Nanobody variants against a Chryseobacterium cupin domain-containing protein

The target was a cupin domain-containing protein from Chryseobacterium.

Target sequence: MGKSYLAPLTSNKDVNVPLSNVTFEPGCRNNWHSHTGGQLLIVVGGEGLYQERGKPVRRLKPGDIVEIAPNVEHWHGATADNWFSHLATNGNPQTNQNIWLEAVSDEEFAEANKK

Starting nanobody, numbered sequentially rather than by an antibody scheme: QVQLVESGGGSVQAGGSLRLSCAASGSISSFDQIGWYRQAPGKQRELVAAILSSGSTYYADFVKGRFTISRDNAKNTVYLQMNSLKPEDTAVYYCKAINERPRRPGELPSYWGQGTQVTVSS

A model of the two together, with the target as the first chain:
């Protein structure tokens, strides 16, 4: 939901750690989803929100690292008021698959933004 | 520009079966995920089943064991075989195709069909 931007940062196959920057405009968030290989997020700017299914929202700031375990359903994005930028790399990049689920509703997102 | 057309919906009694079809105007192997969502009155659309470009499948917990998703790449069609239908399966069923990385300016990250009604009476 909203506008996000992806910039691949690496291309060396022998290193085999594909790294991208992802930037979200204020209010932009992705759907609930999972990664079969897991994922690391490294926050580089702005203010973010991260939530795993069934758990409380975590507010993100630059320098934070999120370790997302394989097959854990989650979402992340910018806060309503601020942009958000992170680096991302998937675990097991040759075999990783992503599964996209339902949208994060406006009601869920409003609740997530409460401090 | 991709078009998705659902068919196969209708009315059945509880315990019955239906097979939904989603015909795409282009190659379905080019999408990262194609699947079925449903929306019952007053509810948000929810994922029912999906098939990934790899051929791997995913099923929501509420339909696991009763529905089977499959694809026919030659016909650019994805199917949802729905068995042992229950009244709570009553909803409009939508086909959705997802591109994680659109390749051209103006391409959408996802495409929806117009939906097909499924009604299961007790």
């Amino acid at each position: 939901m909203g506008k996000s931007y992806l910039a691949p940062l690496t291309s060396n196959k022998d290193v085999n750690v594909p790294l991208s920057n992802v930037t979200f405009e204020p209010g932009c968030r992705n759907n609930w989803h999972s990664h079969t290989g897991g994922q690391l997020l490294i926050v580089v700017g702005g203010e973010g929100l991260y939530q795993e299914r069934g758990k409380p929202v975590r507010r993100l700031k630059p320098g934070d690292i999120v370790e997302i375990a394989p097959n854990v359903e989650h979402w992340h994005g910018a806060t309503a008021d601020n942009w958000f930028s992170h680096l991302a790399t998937n675990g097991n990049p040759q075999t990783n698959q992503n599964i996209w689920l339902e949208a994060v509703s406006d009601e869920e997102f409003a609740e997530a933004n409460k401090k | 520009q991709v078009q998705l057309v659902e068919s196969g919906g209708g009315s059945v009694q509880a315990g019955g079966s239906l097979r939904l079809s989603c015909a795409a105007s282009g190659s379905i192997s080019s999408f990262d995920q194609i699947g079925w969502y449903r929306q019952a009155p007053g509810k948000q659309r929810e994922l029912v089943a999906a098939i990934l470009s790899s051929g791997s499948t995913y099923y929501a917990d509420f339909v696991k064991g009763r529905f089977t998703i499959s694809r026919d790449n030659a016909k650019n069609t994805v199917y949802l075989q729905m068995n042992s239908l229950k009244p709570e399966d009553t909803a409009v069923y939508y086909c959705k195709a997802i591109n994680e990385r659109p390749r051209r300016p103006g391409e959408l990250p996802s495409y929806w069909g117009q939906g097909t009604q499924v009604t299961v009476s007790s």

All structures and effects described here came from a structure prediction model, and binding was never measured.

The first variant, S54->P in the binder's CDR2, was about as likely to bind as the starting nanobody, by the model. Serine had hydrogen-bonded to Q97 in a target loop, and proline only grazed that residue. However, the backbone of the binder's S53 picked up a hydrogen bond to Q97, which may have offset the loss. The starting sequence remained the working design.

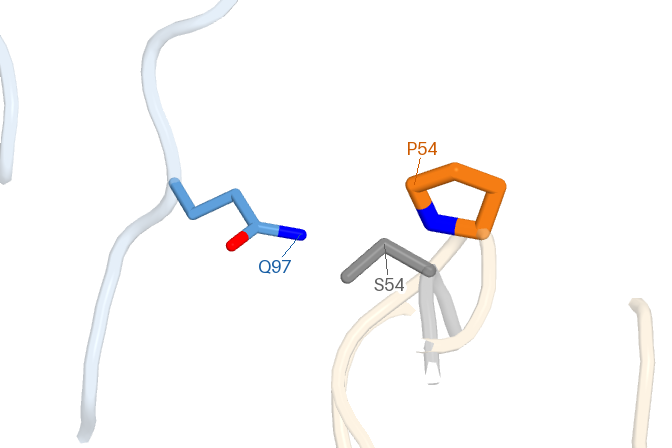
S54->P beside target Q97, with the old side chain in gray, the new one in orange and the target in blue. Here and below, any dashes link polar atoms that lie close in one sampled model; the text counts only contacts that most of the models share.

Q33->G/S56->G/E100->A was far less likely to bind, and the model could not place it reliably. Q33 in CDR1 had lain against target W100 and hydrogen-bonded to its backbone, S56 in CDR2 had bonded to target Q97, and E100 in CDR3 had bonded to target N98 and W100. Glycine and alanine have no side-chain groups for such bonds, so the combined loss was a plausible cause.

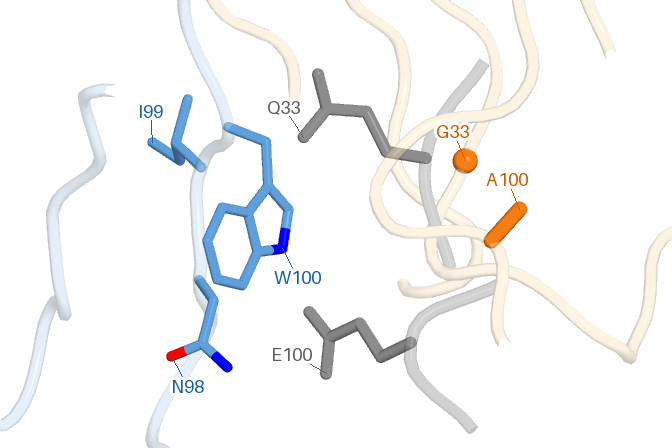
E100->A and Q33->G, laid onto the earlier design's pose, with target N98, I99 and W100.

Predicted binding also became much less likely with L52->A/S54->N/Y58->L, all in CDR2. L52 had rested against target Q97 and I99, while Y58 had covered target I99 and L101 and hydrogen-bonded to E73. No dependable pose emerged. Shrinking both side chains probably left this hydrophobic patch poorly covered, although the change at 54 could have contributed.

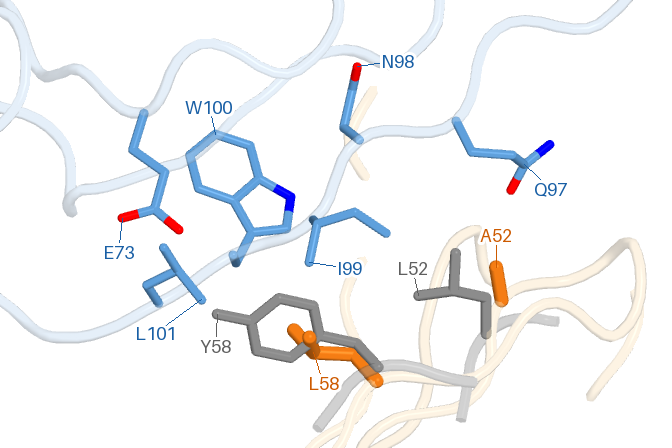
Y58->L and L52->A with target E73, Q97, I99 and L101.

The model rated S56->G/Y58->I/K96->I far less likely to bind and found no convincing placement for it. Isoleucine kept binder position 58 hydrophobic but lacked tyrosine's broad ring and the hydroxyl for target E73. The serine's bond to target Q97 was also removed, while K96, at the base of CDR3, had only brushed target N31. The three effects could not be separated.

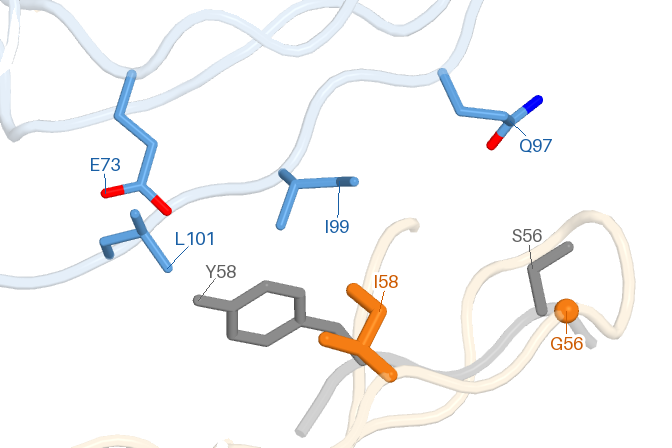
Y58->I and S56->G with target E73, Q97, I99 and L101.

L52->R/S56->F/K96->Y came out less likely to bind in the model, again with an uncertain pose. It put a charge where leucine had met target Q97 and I99, and large rings at binder positions 56 and 96. Crowding or a poorly accommodated charge could have been responsible. None of these combinations replaced the starting design.

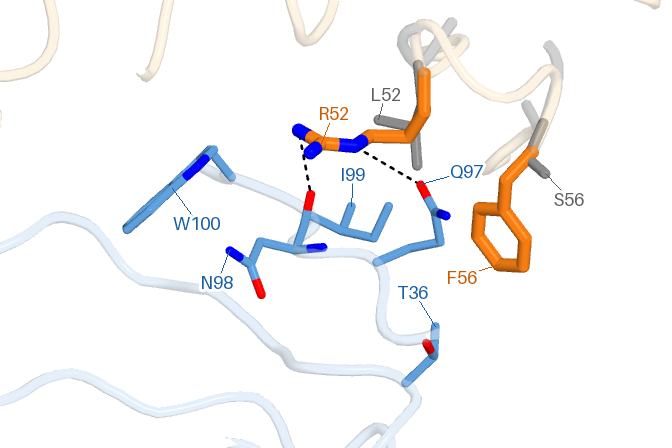
L52->R and S56->F with target T36, Q97, N98, I99 and W100.

E100->D in CDR3 made the nanobody more likely to bind, by the model. Aspartate, one methylene shorter, kept the hydrogen bonds to target N98 and W100 and now nestled against N98 as well as W100. The binder settled into a different position, with its P102 against target L6 and its P105 against A7 and P8, while framework Y37 lost its bond to the target W100 backbone. The shorter acid seemed to let CDR3 lie closer to the target's N-terminal strand. This became the working design.

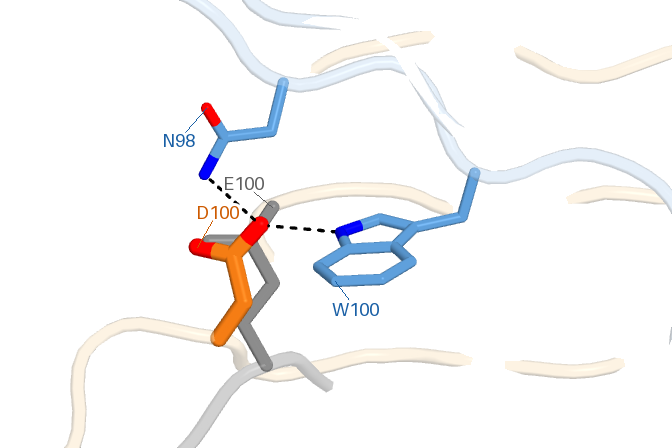
E100->D with target N98 and W100.

Next came S54->P/S56->G/P105->A, which the model judged more likely to bind than the D100 design. In CDR2, P54 leaned on target T95, the backbone of G55 bonded to target Q97, and position 56 stayed at the fringe of the interface. In CDR3, A105 kept the contact with target A7 but not P8. Binder Y37 also regained its bond to the W100 backbone. Proline and glycine may have favored a useful CDR2 turn, but proline alone had made no difference in the starting design, and no single change could be credited. All three were carried forward.

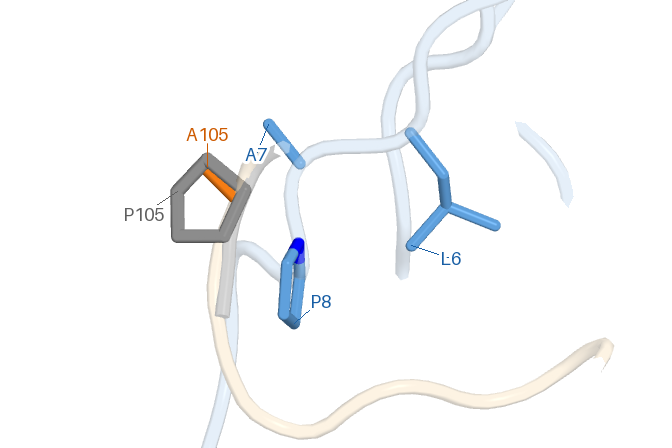
P105->A with target L6, A7 and P8.

R101->E/G106->F, both in CDR3, was predicted to be much less likely to bind. G106 had made a backbone-to-backbone hydrogen bond with target L6, whereas phenylalanine merely grazed S4. The light contacts of R101 with target P93, N96 and N98 disappeared too. The binder moved, losing the contact of its Q33 with target W100, of P54 with T95, and of Y37 with the L101 backbone. The ring may have been hard to fit beside the strand, though the charge reversal could also have mattered.

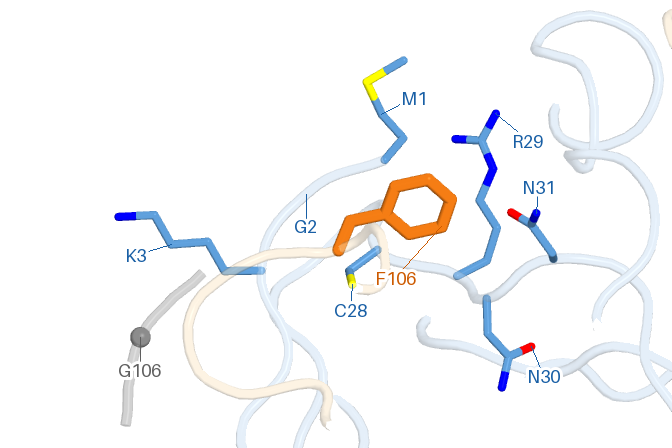
G106->F, with the old binder laid onto the new pose, near target M1 to K3 and C28 to N31.

The single CDR3 change L108->Y lowered the predicted likelihood of binding. Leucine had lain against target L6 while its backbone bonded to that of S4. Tyrosine kept the L6 contact but not the bond. Binder E107 also lost touch with target K3, and Y37 lost its bond to the target L101 backbone. A longer side chain with a polar tip apparently suited this hydrophobic spot less well, so leucine stayed.

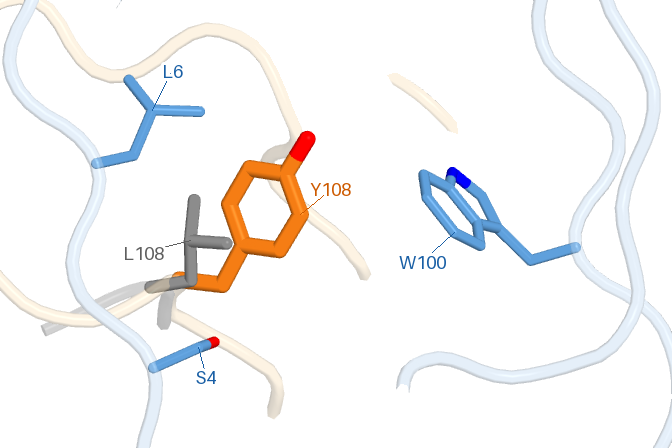
L108->Y with target S4, L6 and W100.

With Q33->E/D100->E/R103->E, binding was far less likely by the model, and the pose was unresolved. The variant undid the helpful shortening at binder position 100 and put another acid at 33, both beside target W100. Glutamate cannot donate a hydrogen bond as glutamine's amide does, and the neighboring acids may have repelled each other. R103 had only skimmed target P8.

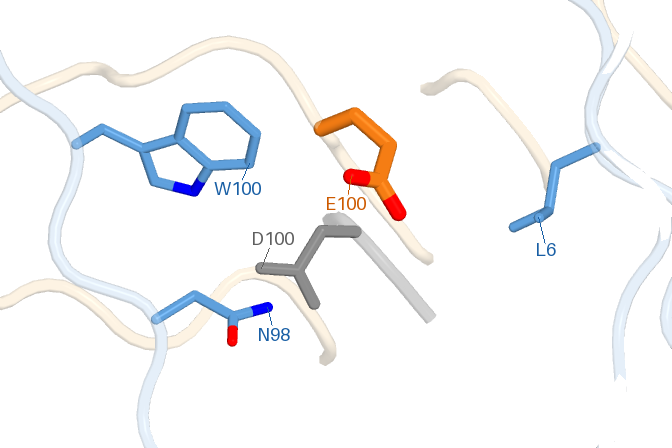
D100->E with target L6, N98 and W100.

G106->M/E107->Y/L108->Y was less likely to bind than the working design, according to the model. Yet the backbone bonds to target L6 and S4 survived, Y107 met target K3 and Y5 as glutamate had, and binder R101 gained a bond to the target N96 backbone. The contacts did not explain the decline, although tyrosine at 108 had already been unfavorable alone. They did show that the strand pairing could form without glycine at 106.

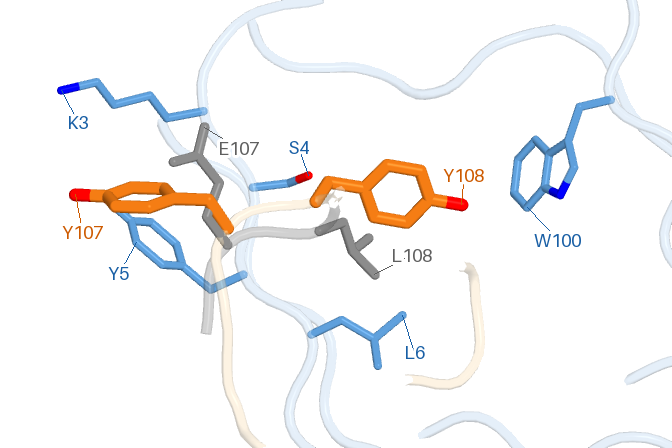
L108->Y and E107->Y with target K3, S4, Y5, L6 and W100.

For L52->R/G56->D/G106->R, the modelled chance of binding fell sharply and no trustworthy complex formed. Charges replaced the leucine against target Q97 and I99, the glycine near Q97, and the glycine paired with target L6. Charged groups are costly to bury without partners, which may have applied at any of these sites.

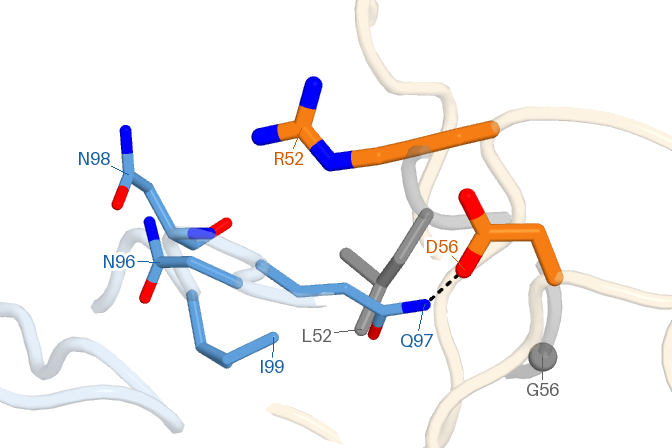
L52->R and G56->D with target N96, Q97, N98 and I99.

P102->Y/A105->M in CDR3 left the binder far less likely to bind in the prediction. Proline had sat against target L6, but tyrosine found no lasting partner, and methionine met target Y5 where alanine had met A7. The binder also lost the backbone bond from G106 to target L6, and the contacts of D100 with N98's side and of P54 with T95 loosened. The compact residues had probably helped hold the loop along the strand.

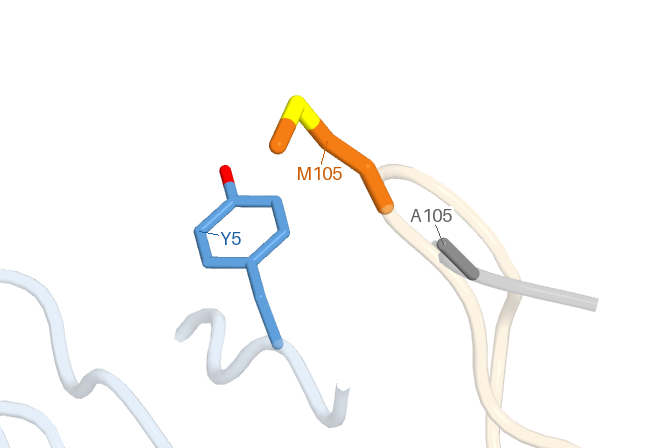
A105->M, with the old binder laid onto the new pose, beside target Y5.

L108->F left the predicted likelihood of binding essentially unchanged. Phenylalanine kept the backbone bond to target S4 and lay against target W100 instead of L6, while binder P54 lost contact with T95. Set beside the tyrosine result, this suggested that the hydroxyl, more than the ring, had been the difficulty. The working design kept its leucine.

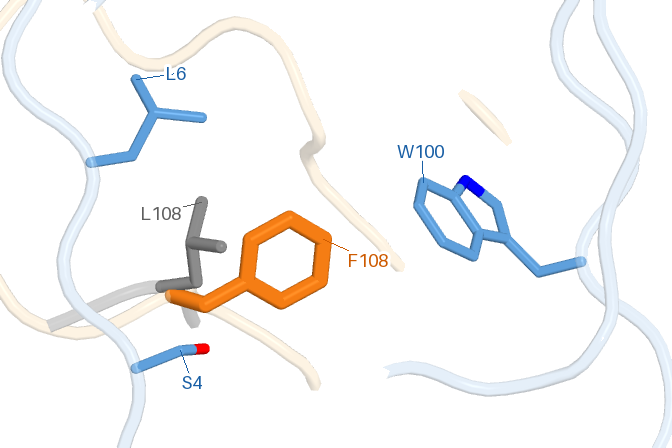
L108->F with target S4, L6 and W100.

On its own, L52->R made binding far less likely by the model, which could no longer settle on a pose. Leucine had offered a nonpolar surface to target Q97 and I99, and a long, charged side chain was presumably a poor match there. This change could have accounted for the declines in both earlier variants containing it, without clearing the other changes in them.

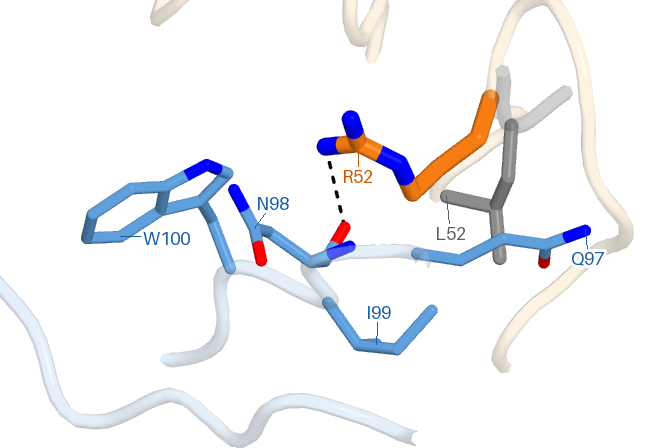
L52->R with target Q97, N98, I99 and W100.

The model also scored L52->V/R101->N as much less likely to bind. Valine still touched target Q97 and I99, while asparagine lost arginine's light contacts with the target loop around N96. Binder L108 gained contact with target W100, but P54 drew away from T95, D100 sat less snugly against N98, and A105 left A7. Either shorter side chain might have loosened the fit.

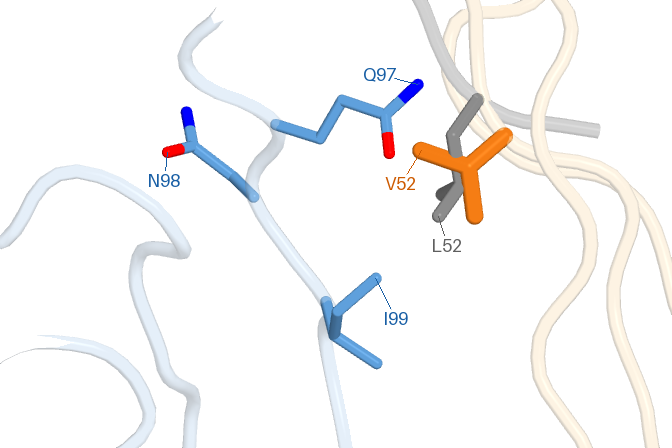
L52->V with target Q97, N98 and I99.

P54->S/A105->V/E107->Y was far less likely to bind, by the model, and had no reliable placement. It removed the proline against target T95, put a branched residue against A7, and took away an acid next to target K3. Serine at 54 and tyrosine at 107 had each allowed a pose before, so the valine or the combination may have been responsible.

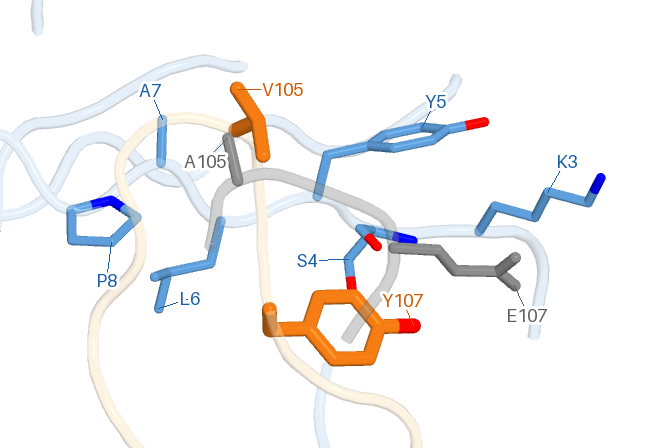
E107->Y and A105->V, laid onto the earlier design's pose, with target K3 to P8.

R104->S in CDR3 was neither more nor less likely to bind in the model. Arginine and serine both made only glancing contact with target L6 and P8, suggesting that the charge contributed little here. The change was not kept.

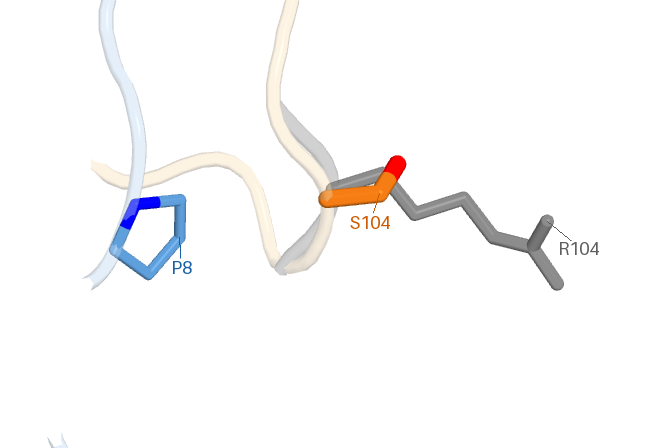
R104->S beside target P8.

R104->L/P109->L, both in CDR3, was far more likely to bind, by the model, and became the working design. L104 only skimmed target L6 and P8, and L109, like the proline, had no persistent contact with the target. The gains lay elsewhere, as binder Y37 closed onto target L101 and binder L108 onto target Y5. The effect therefore looked indirect, perhaps a better-seated CDR3 once the proline was gone, but neither change was tested alone.

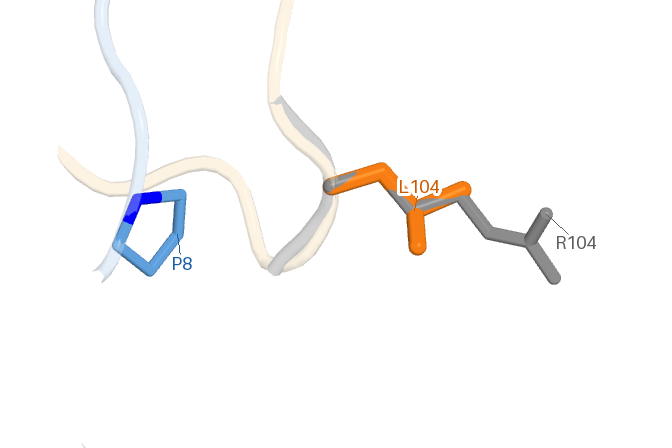
R104->L beside target P8.

That variant was the best overall, with a confidently modelled interface, and was predicted to be far more likely to bind than the start. It carried S54->P/S56->G/E100->D/R104->L/P105->A/P109->L.

Final sequence: QVQLVESGGGSVQAGGSLRLSCAASGSISSFDQIGWYRQAPGKQRELVAAILSPGGTYYADFVKGRFTISRDNAKNTVYLQMNSLKPEDTAVYYCKAINDRPRLAGELLSYWGQGTQVTVSS

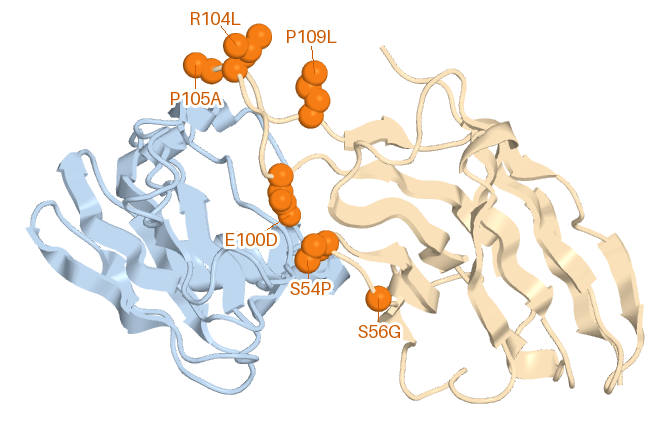
The final complex, with the target in pale blue, the binder in pale orange and the side chains that differ from the start as orange spheres.

The predictions favored a binder that engaged two stretches of this target. Along target T95 to L101, W100 was surrounded by the binder's Q33, I98 and D100, with aspartate preferred to glutamate. Target I99 and L101 suited hydrophobic cover from binder L52, Y58, L47 and Y37, with Y37 also bonding to the target backbone. At the loop end, binder P54 met T95, the G55 backbone bonded to Q97, and R101 bonded to the N96 backbone.

Along target K3 to A7, the predictions favored CDR3 pairing backbone to backbone through G106 and L108. Compact P102 and A105 lay against L6 and A7, E107 lay against K3 and Y5, and position 108 suited a nonpolar leucine or phenylalanine. Leucines at 104 and 109 were favored as a pair despite little direct contact.

The clearest things to avoid, by the model, were arginine at binder position 52 and tyrosine at 108. Bulkier residues at 102, 105 and 106, smaller ones at 52 and 58, and replacements for Q33 or R101 were also disfavored, though only ever in combination with other changes.